# Reading the interface of a minibinder against a Mucoromycotina SET domain protein

The surface this binder covers combines exposed strands, a proline-containing loop and a scattering of aromatic and charged side chains. It belongs to a SET domain-containing protein from Mucoromycotina, and the binder is a 94-residue minibinder. All structures here are modeled, so read every effect on binding as a prediction rather than a measurement.

Target sequence: MAHYRNIKTGSPPSGWTPEVKYIENVVWSSTVPKEVRDLYEPKRGAQETRTINFLKEHVNLTGTYPANKEQRRNIKIKKLTDKSHPCCGAYGLFAAQNLQPRQLVLDYLGIIEYKTYDLASDYVLRLGADVSIDAAYYGNEARFCNDFRGVSAGPNVCFQNYMDSQTKHIRIGIFVLGNRKIKKGEELLVTYGKAFWSNRGIDMSHQNHSNQQ

Starting binder: RERRELPPSDDPNEMGPGRRARRMFRNMAATLPGDDGRRLLALARALPDDDPRYARAFEALVSPPRPRRLSDVAAPLLGTTDLAEARRRLAAAR

A model of the two together, with the target as the first chain:
Amino acid sequence: MAHYRNIKTGSPPSGWTPEVKYIENVVWSSTVPKEVRDLYEPKRGAQETRTINFLKEHVNLTGTYPANKEQRRNIKIKKLTDKSHPCCGAYGLFAAQNLQPRQLVLDYLGIIEYKTYDLASDYVLRLGADVSIDAAYYGNEARFCNDFRGVSAGPNVCFQNYMDSQTKHIRIGIFVLGNRKIKKGEELLVTYGKAFWSNRGIDMSHQNHSNQQ
Amino acid sequence: RERRELPPSDDPNEMGPGRRARRMFRNMAATLPGDDGRRLLALARALPDDDPRYARAFEALVSPPRPRRLSDVAAPLLGTTDLAEARRRLAAAR
């Protein structure tokens, strides 16, 4: 996109898709006010008490973890060739080593945008009340994590908001579910959110699934 | 590009619909025997690429119990609960 022409791109993994620019850090859109960004990426030595209270009210924070620059060793992408896979012809995200329960596997990188999101994007996750991460045009391997439906009986990972223990920055990562271990070579599979599946009741067909969505 | 305000939500995974559902639906419809996949795709021809009906139809197609009736997939794809109408539309689709 023209308004992102000065974004620093990184070294993509082997087999990366040319349609998406590879990035090694989140990129903040110029539309995000500095004071909003400072709440998510405080400067060293900033007052923690106000930031923590704000983030508890605006971010669904699940914990504090060290971000690790070697996260790429945990995963690899592969083009999916199995015709029985719902995402055949696209990429999937796979474990490159054994992964443990509750492990932070990989950060979800993209463009951080303020208050609005691109309706055409399949790669928007909510970072906080006013901001989202969009990996449609700039992102990392995390954007290739597929939904479990049609592949497996259930998910083995989830997206979670977390705080980097060193920088205090708020990030989204892929985490192994607490009741799972993932073997090298297994596909990482999430549950996409309610907005993706919000009209499920009709397809439960002869039984009306009444829900308030 | 069309943009929309972020909705109220306390779930970080609430975002992310769109064209993925269309791909997922089309891939699974193609695995169906006989003309079943082609009939479903014919019904979907007029849907926008990001239409939420793709996600509903996809879930119907892959969810247990199996086997499902094809009308159970066609109804959400057509945006209806009328299974008799879904069956009629399927029969006419080629």
């Amino acid at each position: 996109m023209a308004h992102y022409r000065n974004i620093k791109t990184g070294s993509p993994p082997s087999g990366w898709t040319p349609e998406v620019k590879y990035i090694e850090n989140v990129v903040w859109s110029s539309t995000v006010p500095k004071e909003v960004r400072d709440l998510y990426e405080p400067k060293r030595g900033a007052q923690e008490t106000r930031t923590i209270n704000f983030l508890k009210e605006h971010v669904n924070l699940t914990g504090t973890y060290p971000a690790n620059k070697e996260q790429r060793r945990n995963i690899k992408i592969k083009k999916l060739t199995d015709k029985s896979h719902p995402c055949c012809g696209a990429y999937g995200l796979f474990a490159a080593q054994n992964l443990q329960p509750r492990q932070l596997v990989l950060d979800y990188l993209g463009i951080i945008e303020y208050k609005t999101y691109d309706l055409a994007s399949d790669y928007v996750l909510r970072l906080g009340a006013d901001v989202s991460i969009d990996a449609a045009y700039y992102g990392n391997e995390a954007r290739f994590c597929n939904d479990f439906r049609g592949v497996s009986a259930g998910p083995n990972v989830c997206f979670q908001n977390y705080m980097d223990s060193q920088t205090k920055h708020i990030r989204i990562g892929i985490f192994v579910l607490g009741n799972r271990k993932i073997k090298k070579g297994e596909e990482l599979l999430v549950t996409y959110g309610k907005a993706f599946w919000s009209n499920r009741g009709i397809d439960m067909s002869h039984q009306n699934h009444s829900n308030q969505q | 590009r069309e943009r929309r305000e972020l909705p109220p939500s306390d779930d970080p995974n609430e975002m992310g619909p769109g064209r993925r559902a269309r791909r997922m639906f089309r891939n699974m419809a193609a695995t169906l025997p006989g003309d079943d996949g082609r009939r479903l795709l014919a019904l979907a021809r007029a849907l926008p690429d990001d239409d939420p009906r793709y996600a509903r139809a996809f879930e119907a197609l892959v969810s247990p119990p199996r086997p499902r009736r094809l009308s159970d997939v066609a109804a959400p794809l057509l945006g209806t609960t009328d299974l008799a109408e879904a069956r009629r539309r399927l029969a006419a689709a080629r």

The binder's extended N-terminus runs along target residues 115 to 119, and a long loop then crosses target Val124 and Leu125. Its first helix spans target Asp122, Tyr192 and Pro86, while its third meets target Arg149. Each round mutates the current lead, meaning the best binder so far.

## Round 1: glutamate 2 to phenylalanine, arginine 19 to histidine

Compared with the starting design, the binder carrying these mutations shows a large predicted loss of affinity. Originally, binder Glu2 pairs backbones with target Leu119, and binder Arg19 hydrogen-bonds to target Ala120 and Asp122. The variant cannot be placed reliably, so contacts cannot tell us which mutation is responsible.

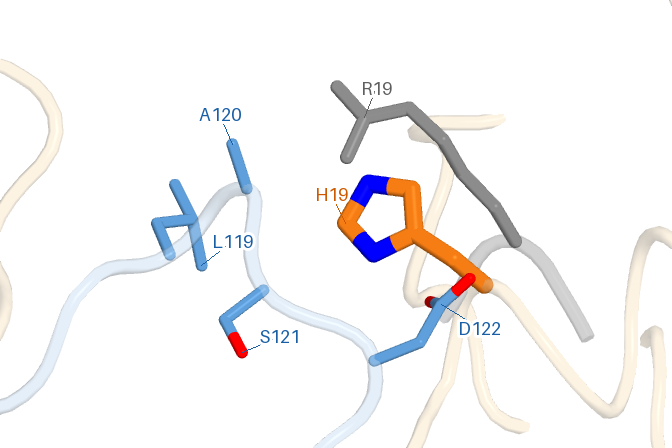
Arginine 19 to histidine, with the old side chain gray, the new one orange, and target residues including Ala120 and Asp122 blue. Dashes in these pictures mark polar contacts in a single prediction; the text goes by what most predictions agree on, which may be fewer bonds.

## Round 2: aspartate 11 to leucine, phenylalanine 58 to leucine

As a variant of the current lead, this double mutant is a weaker predicted binder. Binder Leu11 finds target Arg126, but binder position 58 trades target Pro86 and Arg149 for Trp197. The pose shifts, and hydrogen bonds from binder Pro12 and Arg19 disappear. Leucine may be too small to bridge what the ring spans, though either mutation could contribute.

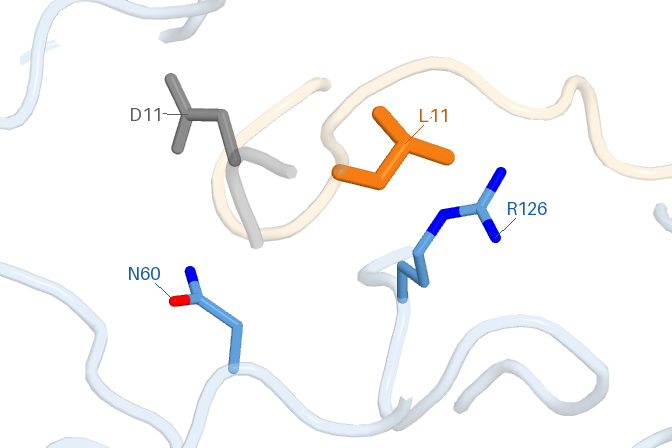
Aspartate 11 to leucine, with target Asn60 and Arg126.

## Round 3: leucine 6 to isoleucine, methionine 28 to lysine

Built from the current lead, this variant is computed to be the weaker binder. Binder Ile6 keeps the backbone bond to target Lys115 but exchanges Tyr117 for Thr116 and Arg126 as the pose moves. Binder Lys28 hydrogen-bonds to target Ser84, yet packs only against Pro86, where methionine also covers Ser84 and His85. Poorer nonpolar fit at either site could explain it.

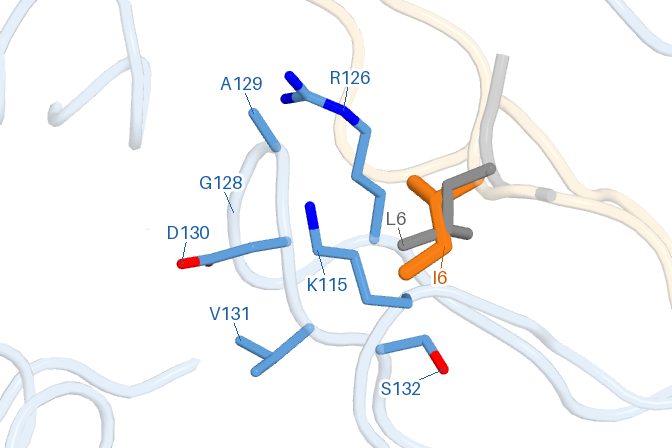
Leucine 6 to isoleucine, with target Lys115, Arg126 and Val131.

## Round 4: methionine 24 to arginine, aspartate 72 to glutamate

Against the target, this form is predicted to perform far worse than the current lead. Binder Met24 rests on target Pro86 and Cys87, whereas binder Asp72 makes no lasting contact. That makes the charge at position 24 the likelier culprit, but there is no trustworthy pose to check.

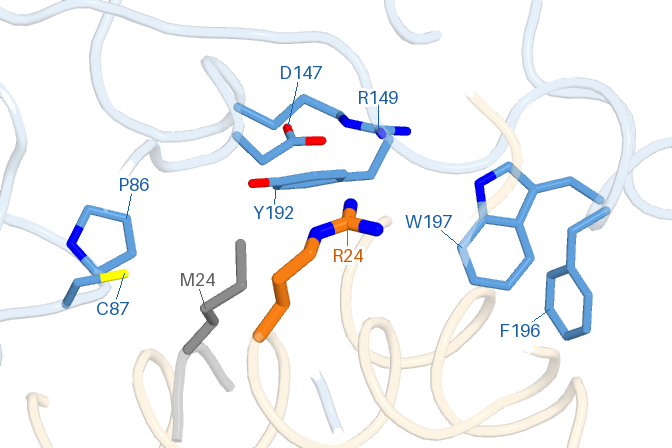
Methionine 24 to arginine, with target Pro86, Cys87 and Arg149.

## Round 5: proline 17 to glycine, glutamate 59 to aspartate

Together, these mutations make the design bind better in the prediction. Binder Asp59 keeps the salt bridge to target Arg149 without glutamate's packing, and binder position 17 only grazes the target before and after. Binder Pro12 loses its hold on target Arg126 and Asn161. The contacts do not explain the gain, although glycine may let the loop relax. Both mutations carry forward.

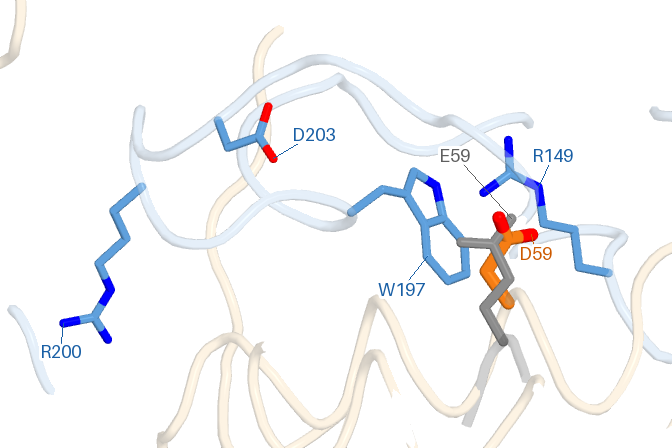
Glutamate 59 to aspartate, with target Arg149 and Trp197.

## Round 6: leucine 6 to glutamine, methionine 28 to valine

Introduced into the new lead, this pair produces a modeled loss in binding. Binder Gln6 adds hydrogen bonds to target Gly128, Ala129 and Ser132, but its packing shrinks to Val131. Binder Val28 reaches only target Pro86, and binder Asp59 loses its salt bridge. The new hydrogen bonds, which must compete with water, apparently fail to cover these losses.

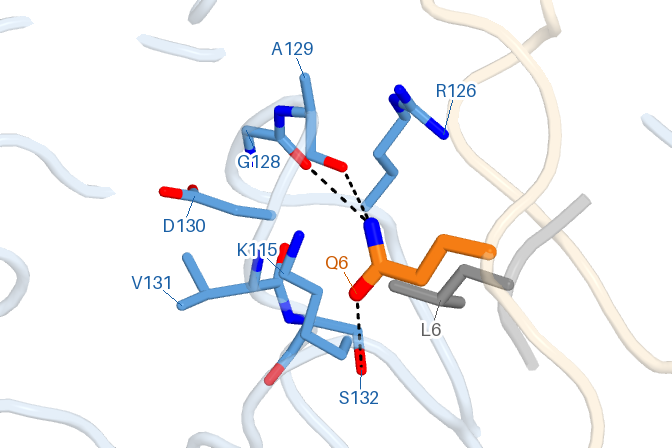
Leucine 6 to glutamine, with target Gly128, Ala129 and Ser132.

## Round 7: proline 7 to alanine, threonine 80 to valine

Relative to the current lead, this binder shows essentially no change in predicted affinity. Binder position 7 loses its backbone hydrogen bond to target Arg126, while position 80 stays off the interface. That bond may be dispensable, or offset by a new contact between binder Ala55 and target Phe196. Neither mutation is kept.

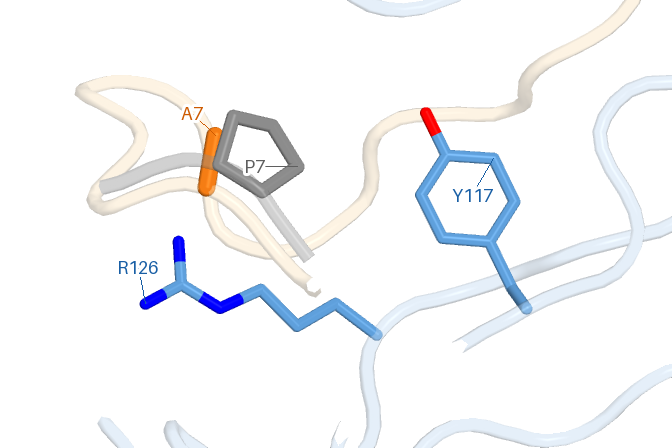
Proline 7 to alanine, with target Tyr117 and Arg126.

## Round 8: glutamate 14 to threonine, methionine 28 to asparagine

This variant of the current lead is expected to be a much weaker binder. Beforehand, binder Glu14 only skims the target, while binder Met28 lies against target Ser84 and Pro86. No dependable pose emerges afterward. A short, polar asparagine plausibly suits that patch poorly, consistent with the earlier losses involving Met28, though none isolates it.

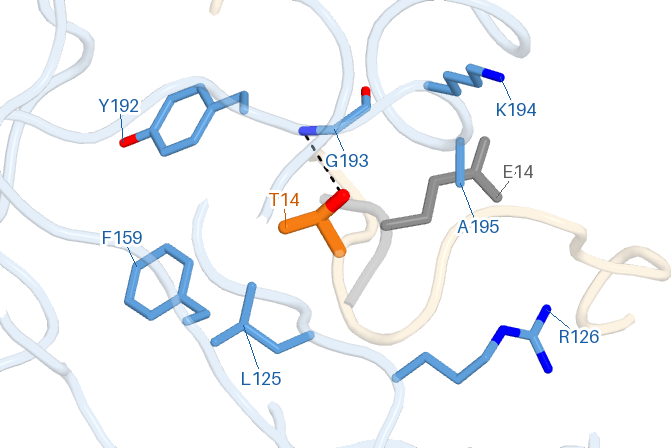
Glutamate 14 to threonine, with target Leu125, Arg126 and Ala195.

## Round 9: glycine 17 to proline, proline 76 to alanine

Made from the current lead, this design is the weaker binder in the model. Binder Pro17 makes only glancing contact and position 76 none that persists. Contacts appear elsewhere, including binder Leu6 with target Arg126, so they do not account for the loss. Since proline returns here with Asp59 still present, the result suggests that its rigidity hampers the binder's loop.

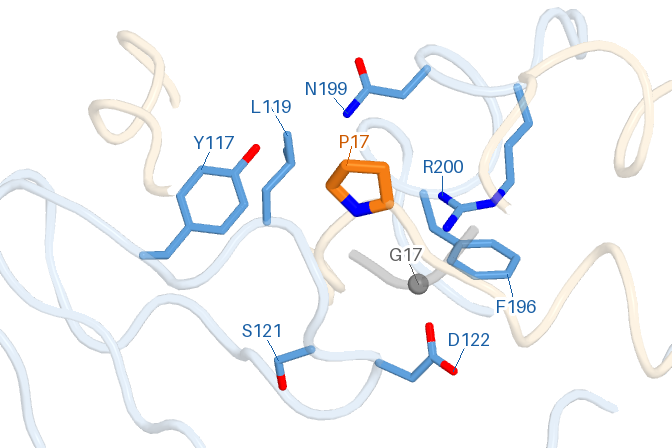
Glycine 17 to proline, with target Ser121, Asp122 and Arg200.

## Round 10: glycine 17 to methionine, aspartate 59 to glutamine

In computed binding, this form performs on a par with the current lead. Binder Met17 reaches target Asp147, Tyr192 and Trp197, while binder Gln59 replaces the salt bridge with packing against target Arg149 and Trp197. A gain and a loss may cancel, or both mutations may be neutral. The lead is unchanged.

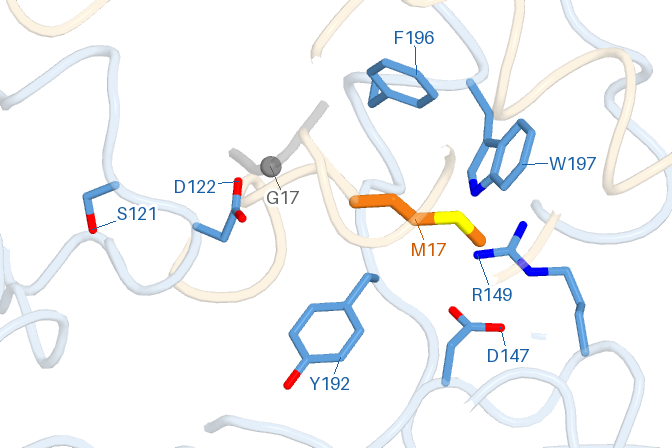
Glycine 17 to methionine, with target Asp147, Tyr192 and Trp197.

## Round 11: leucine 6 to glutamate, proline 52 to serine

These mutations are predicted to make the design bind far worse. In the lead, binder Leu6 nestles among target Tyr117, Asp130 and Val131, and binder Pro52 touches target Asn199. The variant has no convincing placement. Burying a carboxylate beside target Asp130 is probably costly, but the serine could also matter.

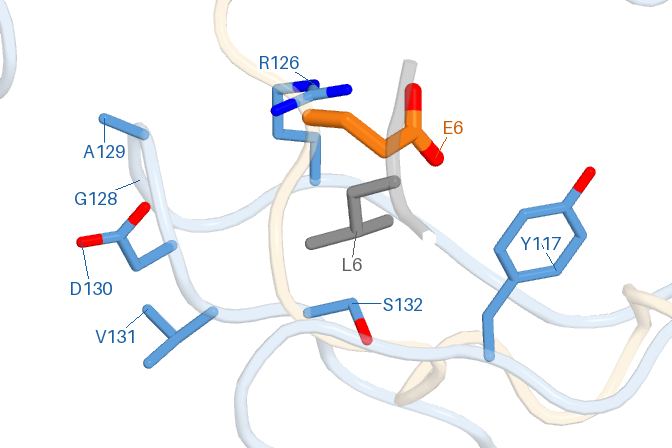
Leucine 6 to glutamate, overlaid on the earlier design's pose, with target Tyr117, Asp130 and Val131.

## Round 12: arginine 19 to tryptophan, threonine 81 to glutamine

Placed in the current lead, this pair produces a computed loss in binding. Binder Trp19 retains the backbone hydrogen bond to target Asp122 and adds packing against Ala120 and Asp122, while binder Gln81 stays clear. The contacts leave the loss unexplained, though arginine's charge may better suit this acidic spot.

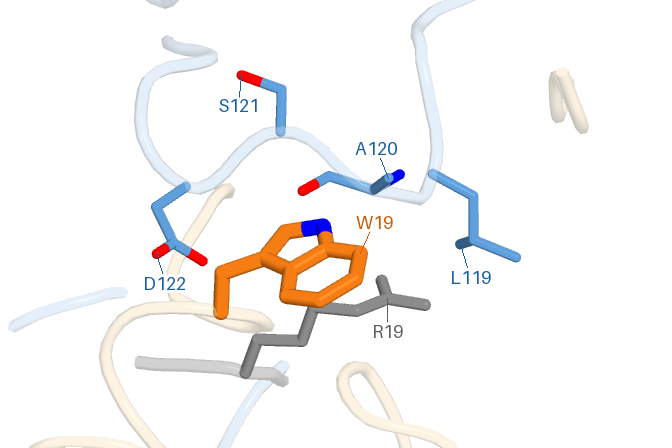
Arginine 19 to tryptophan, with target Ala120 and Asp122.

## Round 13: glutamate 2 to methionine, glutamate 14 to valine

Next to the current lead, the binder with these mutations shows about the same modeled affinity. Binder Met2 preserves the contacts with target Leu119, as expected where backbone pairing dominates. Binder Val14 settles against target Leu125, Tyr192 and Phe196, with a backbone bond to the last. Why this brings no benefit is unclear, and neither mutation is retained.

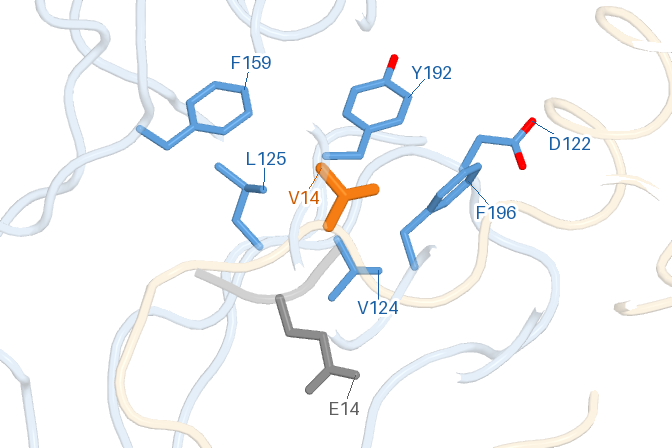
Glutamate 14 to valine, with the old binder overlaid on the new pose beside target Leu125, Tyr192 and Phe196.

## Round 14: leucine 6 to tryptophan, arginine 20 to methionine

This version of the current lead is predicted to be a weaker binder. Binder Trp6 picks up target Val124 and Arg126 but stops packing against Lys115, Asp130 and Val131, suggesting a ring too bulky for leucine's niche. Binder Met20 loses arginine's hydrogen bond to target Tyr192 and its contact with Phe196. Either could explain the decline.

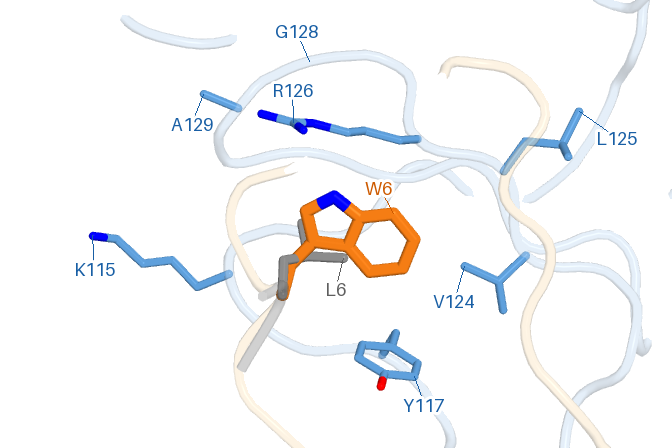
Leucine 6 to tryptophan, with target Tyr117, Val124 and Arg126.

## Round 15: proline 12 to tryptophan, asparagine 13 to threonine

Derived from the current lead, this variant is modeled as neither appreciably stronger nor weaker. Both positions start with only faint contacts. Binder Trp12 now lies along target Arg126, Leu127 and Gly128, and binder Thr13 meets target Gly193 and Lys194. This packing may be too superficial to help, and the lead stands.

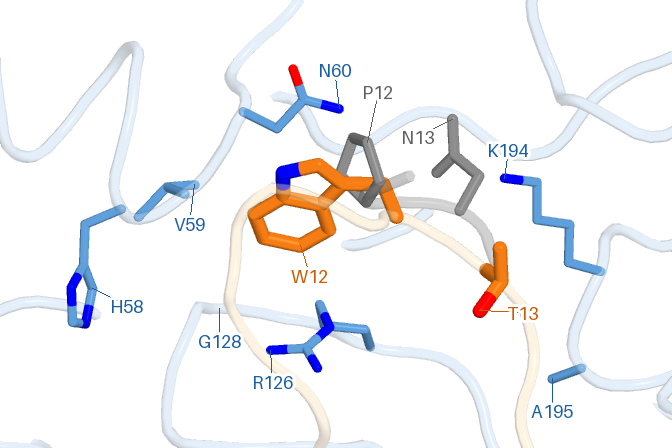
Proline 12 to tryptophan and asparagine 13 to threonine, with the old binder overlaid on the new pose beside target Arg126 and Lys194.

## Round 16: glycine 16 to leucine, arginine 87 to glutamate

Against the target, this form is predicted to perform far better than the current lead. Where glycine hardly engages, binder Leu16 packs against target Tyr117 and Val124 and pairs backbones with Val124. Binder Asn13 gains contacts with target Gln160 and Asn161, and binder Leu6 with target Arg126. Leucine probably anchors the loop on this nonpolar patch, although binder Glu87, with no stable target contact, could help indirectly. Both mutations are kept.

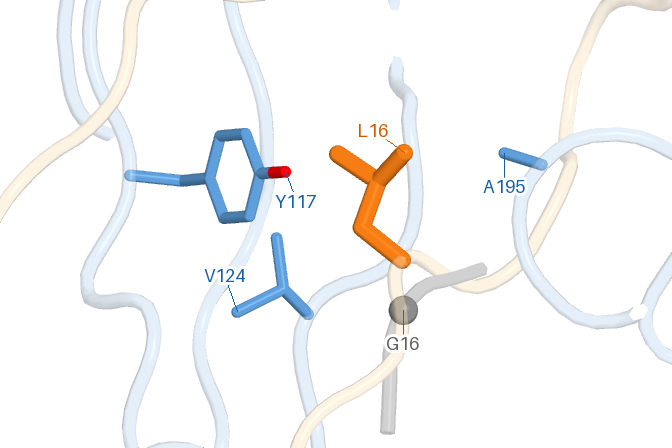
Glycine 16 to leucine, with target Tyr117 and Val124.

## The resulting design

The best design is the round 16 variant, predicted to bind far better than the start. It carries glycine 16 to leucine, proline 17 to glycine, glutamate 59 to aspartate and arginine 87 to glutamate.

Final binder: RERRELPPSDDPNEMLGGRRARRMFRNMAATLPGDDGRRLLALARALPDDDPRYARAFDALVSPPRPRRLSDVAAPLLGTTDLAEAERRLAAAR

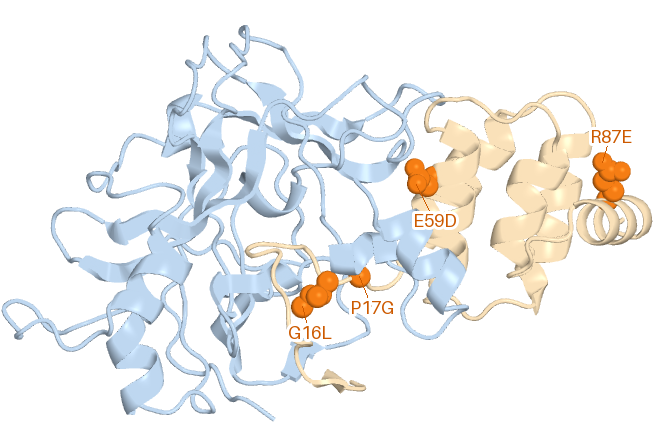
The whole final complex, with the target pale blue, the binder pale orange and side chains that differ from the start as orange spheres.

## What this target wants from a binder

Because the mutations come in pairs, preferences at single positions are inferences. The predictions favor backbone pairing with the target's strands, supported by leucines at binder positions 6 and 16 around target Tyr117. They also favor methionines at binder positions 24 and 28 and phenylalanine at 58, all covering target Pro86.

Among polar residues, the models prefer arginines at binder positions 19 and 20 near target Asp122. Aspartate at binder position 59 suits target Arg149, although glutamine is tolerated alongside binder Met17. Position 17 appears to do better without proline.

The predictions argue against polar, beta-branched or oversized replacements for binder Leu6, and against charged or shorter side chains facing the target's Pro86 loop. Extra packing from binder positions 12 to 14 brings no clear predicted gain, so a new contact alone is not a reason to keep a mutation.